# Fitting a minibinder to a papain-like peptidase

How can a small protein cover exposed hydrophobic groups while accommodating the charged and polar groups between them? This site on a papain-like cysteine peptidase from Alicyclobacillus poses that problem, mixing valines and aromatic rings with carboxylates, lysines and serines across strands and loops.

Target sequence: MQLREIKRPYELIVSLGSACAPATHLRRHNLRKFSMPFDWVVSQSLSDINRILRGKFEGYMELSNMERIDGVAHLVENGVIKPVKTYFIKDNRYNIISVHDFPVTKHWVEHYPQYKEKLNYRVNRFLEQLAASKSVLFVRWSADRDEVMELKSVLSEFVQGDINILIINPRVELEAPIEGEWGIPGVCLVYTGVNSEDVTTWDIVLNGITLRNTDNERV

Starting binder, 68 residues: SIIDRLLRIINSIYGRPTSAFIYNRKDYLEFILIFEDEDGDRMTTVFMKYDKRTGSISSPIVEHRLDR

Computed backbone of the complex, before any changes:
Amino acid sequence: MQLREIKRPYELIVSLGSACAPATHLRRHNLRKFSMPFDWVVSQSLSDINRILRGKFEGYMELSNMERIDGVAHLVENGVIKPVKTYFIKDNRYNIISVHDFPVTKHWVEHYPQYKEKLNYRVNRFLEQLAASKSVLFVRWSADRDEVMELKSVLSEFVQGDINILIINPRVELEAPIEGEWGIPGVCLVYTGVNSEDVTTWDIVLNGITLRNTDNERV
Amino acid sequence: SIIDRLLRIINSIYGRPTSAFIYNRKDYLEFILIFEDEDGDRMTTVFMKYDKRTGSISSPIVEHRLDR
Repeated sequence: MQLREIKRPYELIVSLGSACAPATHLRRHNLRKFSMPFDWVVSQSLSDINRILRGKFEGYMELSNMERIDGVAHLVENGVIKPVKTYFIKDNRYNIISVHDFPVTKHWVEHYPQYKEKLNYRVNRFLEQLAASKSVLFVRWSADRDEVMELKSVLSEFVQGDINILIINPRVELEAPIEGEWGIPGVCLVYTGVNSEDVTTWDIVLNGITLRNTDNERV
Repeated sequence: SIIDRLLRIINSIYGRPTSAFIYNRKDYLEFILIFEDEDGDRMTTVFMKYDKRTGSISSPIVEHRLDR
């Protein structure tokens, strides 16, 4: 699927990571209706997201599977970076890292009840919106072809409408987007440079994509 | 090497890392590079995975910056 063919209206547009950049740029383009479960986490392998989706989030971010790891970031609330540092908290079952949710103001476990309540709300809303949408675009930074083949199969269990998938794969030798081809129906592949902050790259890729029935972004 | 070129590009954007963690796995190398300025206004973490079998590189980047 060529890049020009994916540039159309969708009822829902979803970031699948691998980190915060896809959600950030979708918001900047007014393509993000609300916060979704994978917006503010690190997901190094798309296969881990596939496992979470197959299990319908069973056991996702359960306290008994979570641990603090090395690293510090800043709190993100309602898509806004706050001047409060956060811990990195890893879900060891699914290999997903929360980087913007657990302030260093207390022991991280004290924040968990509010974190989990917010997450459960976002997961339930996400699944309801997938089932209700006639057309959905999924956007992922970094994925292998086999992971995307599996993702397409997994997503067919949640989305009754049309599914398109935009994959943006970083390449060391590149400074601008180049279209690739995997031959997977409904999947658009773009190679680009490794700087996920490059506004020009995201503008080239996202311009012409629109959100049908645009409401104000919600948390 | 392609890893050296990637590191030069990442360093040109974020500077020298304040912390680096390297894990040698069976089929891949994992890198966690943390970049923090002196004031803590900007913090970037680069997670990088080098697949030993294919030479493929994956680099999810976590970036944030406080406005001043």

All structures and outcomes here are computed predictions, untested by experiment. Each step changes the best binder so far, called the parent, and is compared with it.

## Step 1: I32K

Binder Ile32, in strand 2, has no consistent contact with the target. How would I32K alter the predicted interaction?

Result: It would greatly weaken it, and no reliable binding arrangement emerges. No lost contact explains this, though lysine may disturb the binder's own hydrophobic packing. The parent stays.

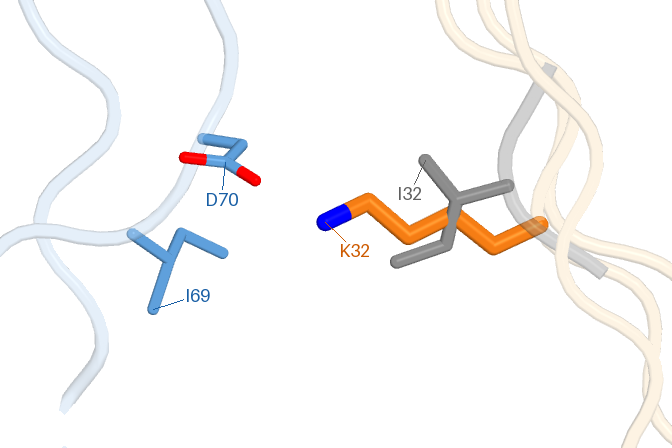
I32K near target Ile69 and Asp70, with the old side chain gray, the new one orange and target residues blue. Dashes in these pictures mark polar contacts in a single prediction; the text counts only contacts that most of the models share.

## Step 2: Y14F, I34K, S56N

Binder Tyr14, in the helix, hydrogen-bonds to target Glu197, and Ile34, in strand 2, rests on target Gly71. Ser56, in strand 4, has no steady partner. Is this variant predicted to bind more strongly?

Result: No, far more weakly, with its placement uncertain. Phenylalanine lacks the hydrogen-bonding hydroxyl and lysine adds charge, but this step cannot separate the changes. None is kept.

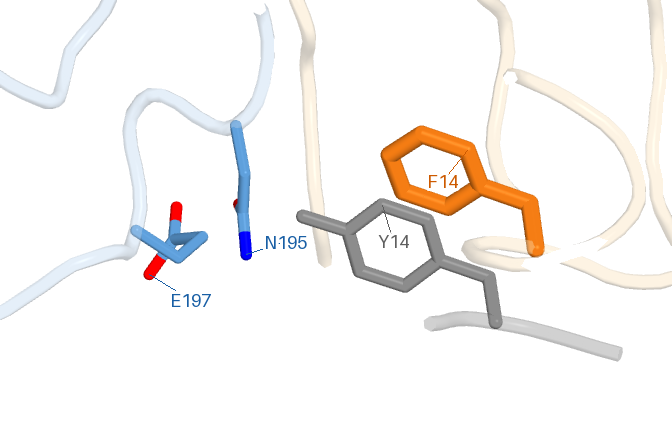
Y14F with target Asn195 and Glu197.

## Step 3: I34K

What effect does I34K alone, at the contact with target Gly71, have on computed affinity?

Result: Predicted affinity falls sharply, and no dependable complex emerges. Glycine offers mainly backbone to lie against, which probably suits isoleucine better than a charged chain. This change could account for step 2 by itself and is discarded.

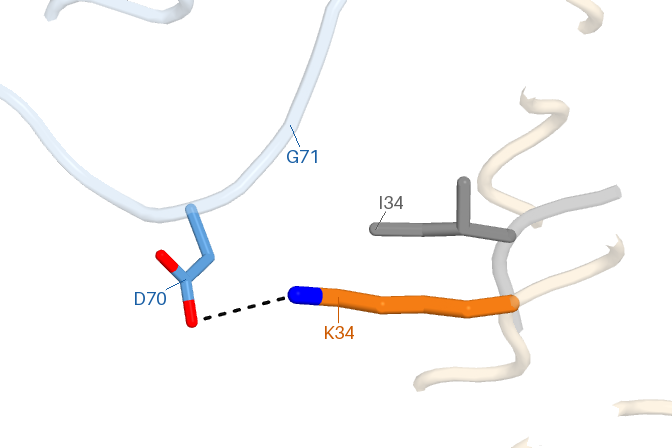
I34K with target Asp70 and Gly71.

## Step 4: L6A

Leu6, in the binder's helix, lies against target Val172 and Val194. Would dropping L6A from consideration mean missing a better predicted binder?

Result: No, drop it; modelled binding declines and the placement becomes uncertain. Alanine is probably too short to cover the valines.

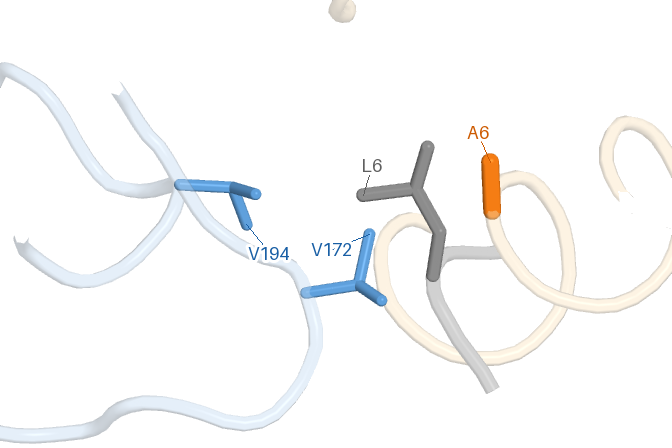
L6A with target Val172 and Val194.

## Step 5: K49Y, S56N, S59V

Binder Lys49, in strand 3, hydrogen-bonds to target Ser45. Ser56 has no steady partner, and Ser59, in a loop, grazes target Trp141. Do these changes leave predicted binding intact?

Result: Yes, and they improve it, giving a new parent. Tyr49 lies against target Gln44 and Val59 against target Pro170, while Asn56 remains free.

The binder shifts, bringing its Tyr23 onto target Ile69 and Asp70 and its Glu30 into a salt bridge with target Lys90. Binder Glu63 moves away from the like charge of target Glu197, although Leu6 leaves target Val194 and Pro60 leaves target Ser18. Added nonpolar contact plausibly helps, but no single change can take the credit.

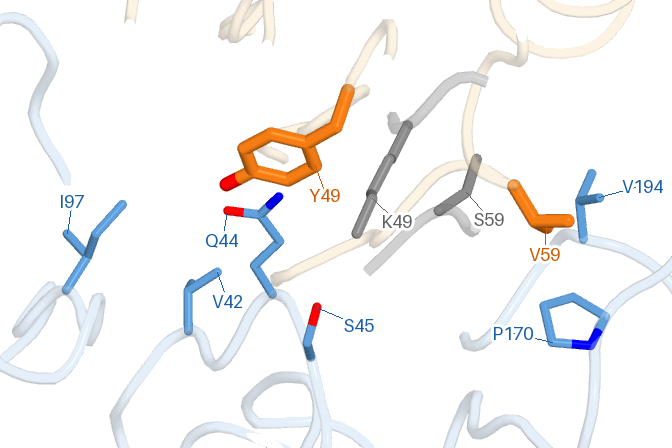
K49Y and S59V with target residues including Gln44, Ser45 and Pro170.

## Step 6: Y14I, R42D, R65L

Binder Tyr14 touches target Glu197, with which Arg42, in strand 3, forms a salt bridge. Arg65, in strand 5, leans on target Ile81. How would these changes affect the modelled interaction?

Result: They would weaken it severely, leaving no trustworthy arrangement. Aspartate at 42 could turn attraction into repulsion, though the other changes may contribute. The parent is retained.

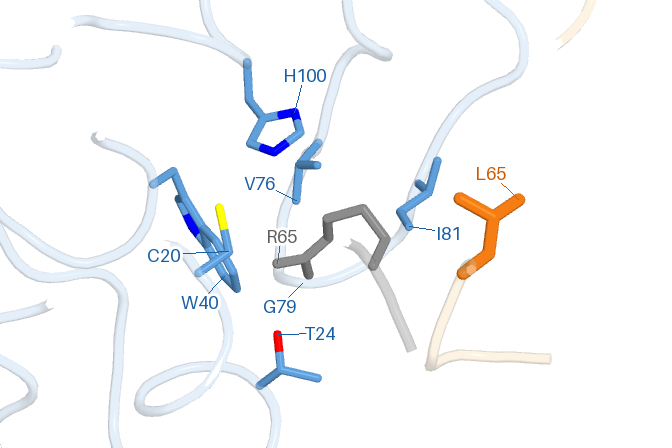
R65L with target residues including Val76, Ile81 and His100.

## Step 7: L6Y

In this parent, binder Leu6 contacts target Val172. Is the L6Y variant predicted to bind more strongly?

Result: No, it appears to bind much more weakly, cannot be placed reliably and is rejected. Since alanine also loses here, the position seems to need a nonpolar side chain of about leucine's size.

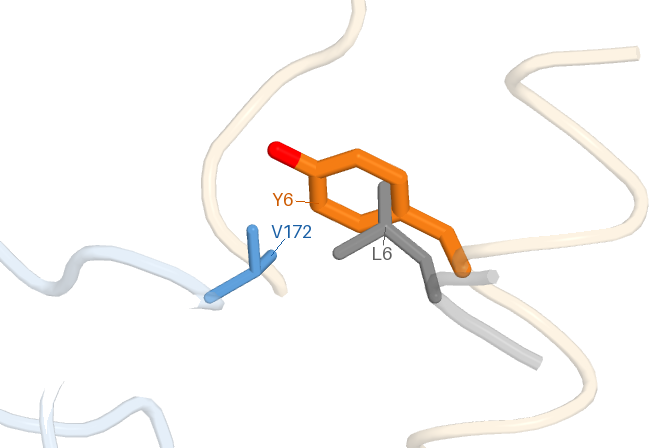
L6Y, overlaid on the parent's pose, with target Val172.

## Step 8: Y14R

Binder Tyr14 rests against target Glu197. What does Y14R do to computed affinity?

Result: Predicted affinity drops steeply, with no well-defined complex, so tyrosine stays. Arginine might have paired with the glutamate, but an opposite charge apparently cannot replace the ring, which may also support the binder's fold.

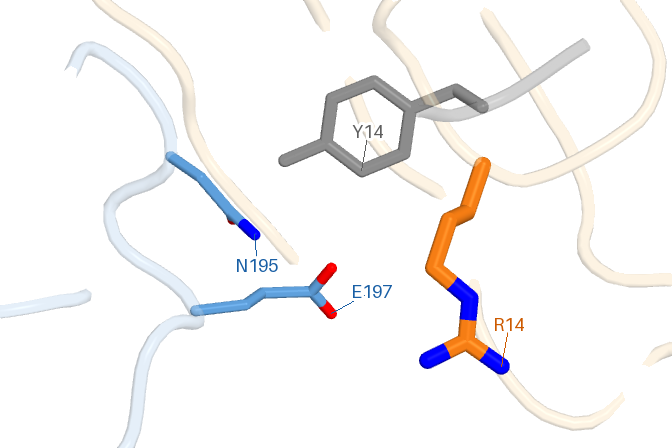
Y14R, overlaid on the parent's pose, with target Asn195 and Glu197.

## Step 9: E36V

Binder Glu36, in strand 2, only brushes target Val72 and Lys85. Would passing over E36V mean missing a better predicted binder?

Result: No, pass it over; modelled binding declines greatly and the placement is unreliable. Such light contacts hardly explain this, but Glu36 forms a salt bridge with target Lys85 in the starting design, so its charge may still matter.

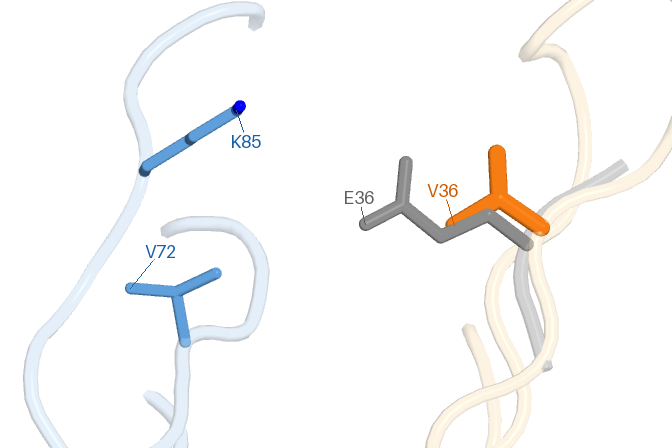
E36V with target Val72 and Lys85.

## Step 10: S58N

Binder Ser58, in strand 4, has no lasting contact with the target. Does S58N leave predicted binding intact?

Result: Yes, and it improves it greatly, so this variant becomes the parent. Asn58 hydrogen-bonds to target Ser18 and the backbone of target Gln44, and lies against target Ser142. Its amide, able to donate and accept hydrogen bonds, probably reaches partners that serine is too short to engage.

The binder shifts again. Its Ile57 backbone bonds to target Ser142, Leu6 regains target Val194, and Pro60 returns to target Ser18. Binder Tyr23 gives up its packing against target Ile69 and Asp70.

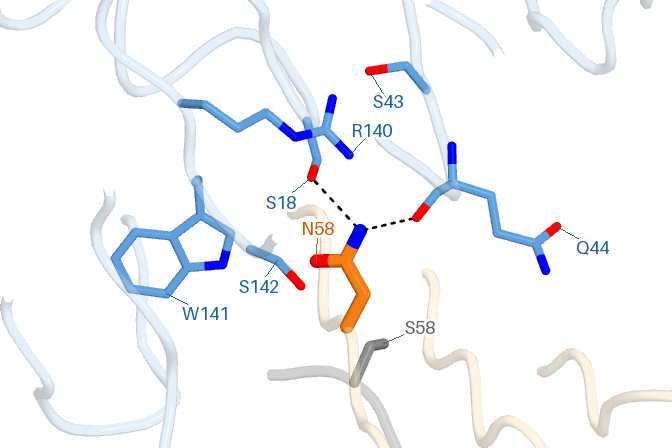
S58N, with the old binder overlaid on the new pose, among target residues including Ser18, Gln44 and Ser142.

## Step 11: Y49V

Binder Tyr49 lies against target Gln44. How would Y49V alter the predicted interaction?

Result: It would weaken it, so tyrosine remains. Val49 still meets target Gln44, and binder Thr45 gains a hydrogen bond to the backbone of target Val72, but binder Ile57 loses its bond to target Ser142. The broader ring may seat the sheet better.

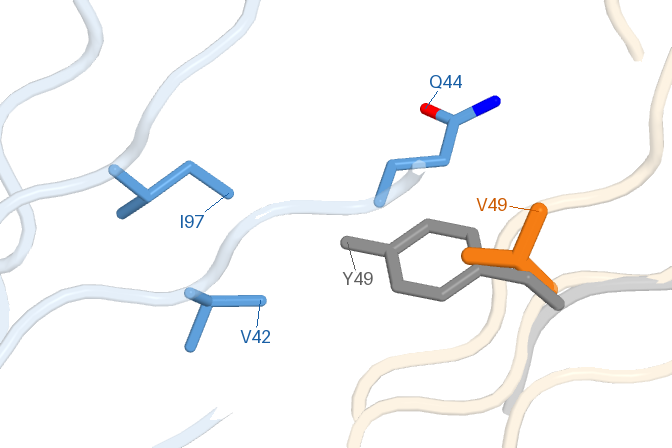
Y49V with target Val42, Gln44 and Ile97.

## Step 12: L7F, I13L, I57L

In the binder's helix, Leu7 has no steady target contact and Ile13 touches target Asn195. The Ile57 backbone bonds to target Ser142. Is this variant predicted to bind more strongly?

Result: No, it appears weaker and is set aside. Phe7 finds no partner and Leu13 keeps its contact, but Leu57 lacks the backbone bond. Binder Arg5 gains target Glu173, while Ile61 leaves target Glu197. Isoleucine's preference for strands may help position the backbone at 57, though that change is not isolated.

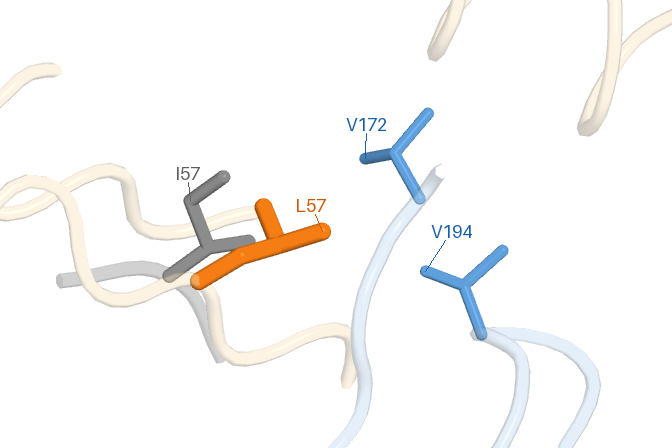
I57L with target Val172 and Val194.

## Step 13: I9L, Y23M, N56I

Binder Ile9, in the helix, covers target Val172 and Val194. Tyr23, in strand 1, hydrogen-bonds to target Asp70, and Asn56 skims target Asp144. What is the effect on computed affinity?

Result: Predicted affinity decreases substantially, and the parent stands. Leu9 keeps only target Val194, while Met23 and Ile56 have no steady partners. Binder Ile57 again loses its bond to target Ser142. These losses seem to outweigh new hydrogen bonds from binder Tyr14 to target Glu197 and from the Val59 backbone to target Trp141.

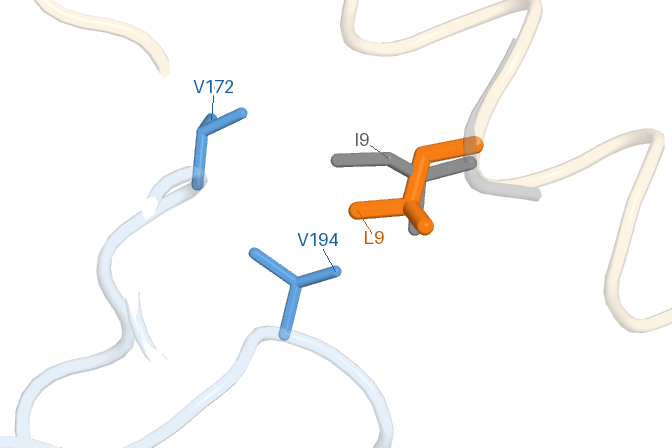
I9L with target Val172 and Val194.

## Step 14: I2Y, Y23F, V62N

Binder Ile2, in the helix, touches target Val172, Tyr23 bonds to target Asp70, and Val62, in strand 5, meets target Val99. Would dropping this variant mean missing a better predicted binder?

Result: No, drop it; modelled binding is far poorer, with no dependable arrangement. Phenylalanine removes a hydroxyl, tyrosine adds bulk, and asparagine sets a polar group against valine. Any of these could be responsible.

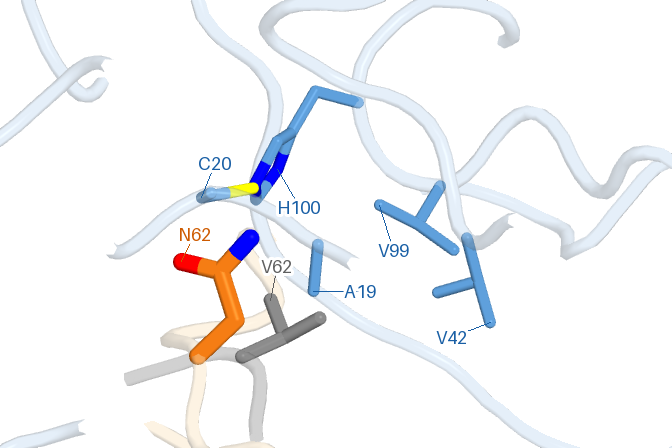
V62N, overlaid on the parent's pose, with target residues including Val42, Val99 and His100.

## Step 15: I61H

Binder Ile61, in strand 5, lies against target Glu197. Does I61H leave predicted binding intact?

Result: No, it impairs it badly, the placement becomes uncertain, and isoleucine stays. The contact may depend on a nonpolar fit against the glutamate's carbon chain, which a polar ring reproduces poorly.

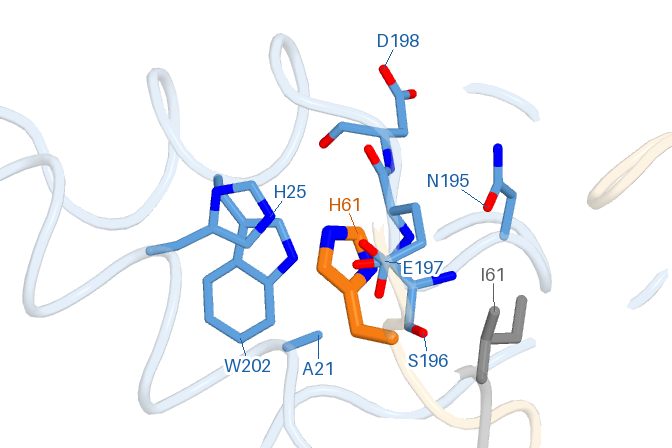
I61H, overlaid on the parent's pose, with target residues including Ala21, His25 and Glu197.

## Step 16: E36R, Y49L, R65Q

Binder Glu36 now forms a salt bridge with target Lys85, Tyr49 meets target Gln44, and Arg65 grazes target Ile81. How would these changes affect the modelled interaction?

Result: They would weaken it greatly, with no reliable complex, and none carries forward. Arginine facing target Lys85 is a likely cause, consistent with step 9, although losing the ring at 49 may also hurt.

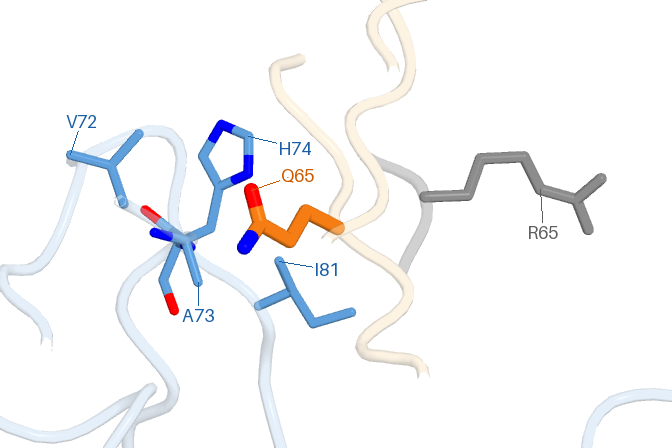
R65Q, overlaid on the parent's pose, with target Val72, Ala73, His74 and Ile81.

## Step 17: M43I, Y49K, H64L

Binder Met43, in strand 3, contacts target Val72 and His74, and Tyr49 meets target Gln44. His64, in strand 5, lies against target His74, Ile81 and His100. Is this variant predicted to bind more strongly?

Result: No, it appears weaker, so the parent is kept. The binder shifts: Ile43 adds target Ala73 and Lys85, Lys49 only grazes target Ser45, and Leu64 moves to target Ala21 and Glu197. Binder Tyr14 gains target Glu197, but Tyr28, Ile61 and Leu66 lose target Gln44, Glu197 and His74, respectively. Removing the rings at 49 and 64 may unseat the sheet, though their effects cannot be separated.

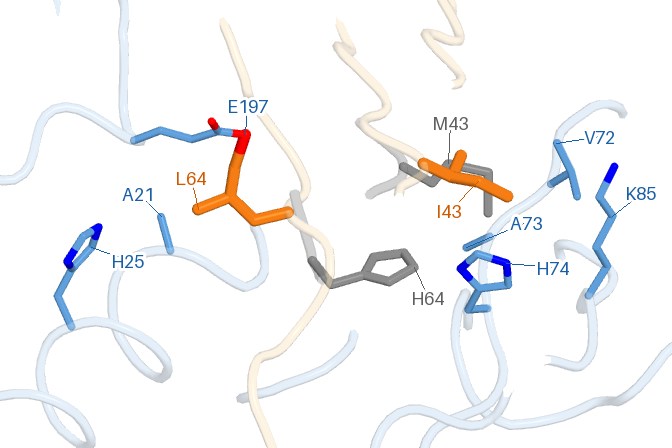
H64L and M43I, with the old binder overlaid on the new pose, among target residues including Val72, His74 and Glu197.

## What this target asks of a binder

The best design comes from step 10 and carries K49Y, S56N, S58N and S59V. It has a confidently modelled interface and is predicted to bind far better than the start.

Final sequence: SIIDRLLRIINSIYGRPTSAFIYNRKDYLEFILIFEDEDGDRMTTVFMYYDKRTGNINVPIVEHRLDR

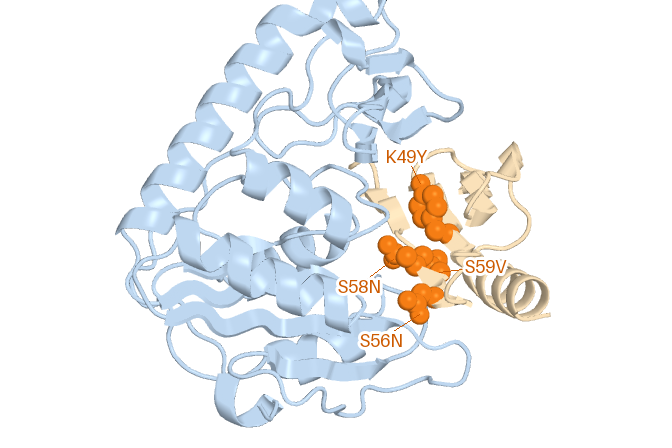
The final complex, with the target pale blue, the binder pale orange and side chains that differ from the start as orange spheres.

The predictions favor aliphatic side chains at binder positions 2, 6 and 9 over the target's Val172 and Val194 patch, with leucine's size preferred at 6. Binder Met43, Thr45, Phe47, Val62 and His64 cover the target's strands, including Val72, Phe88, Ile97, Val99 and His100, though none is tested alone.

Among polar contacts, the clearest preference is asparagine at 58, bridging target Ser18 and the Gln44 backbone. The models also favor an acid at 36 facing target Lys85, tyrosine at 49 against target Gln44, and a backbone at 57 placed to bond with target Ser142.

They argue against lysine at 32 or 34, arginine at 14, histidine at 61, and shrinking or enlarging Leu6. Binder Ile32 and Tyr14 have no steady target contact in the final model, so even residues without a visible partner deserve caution.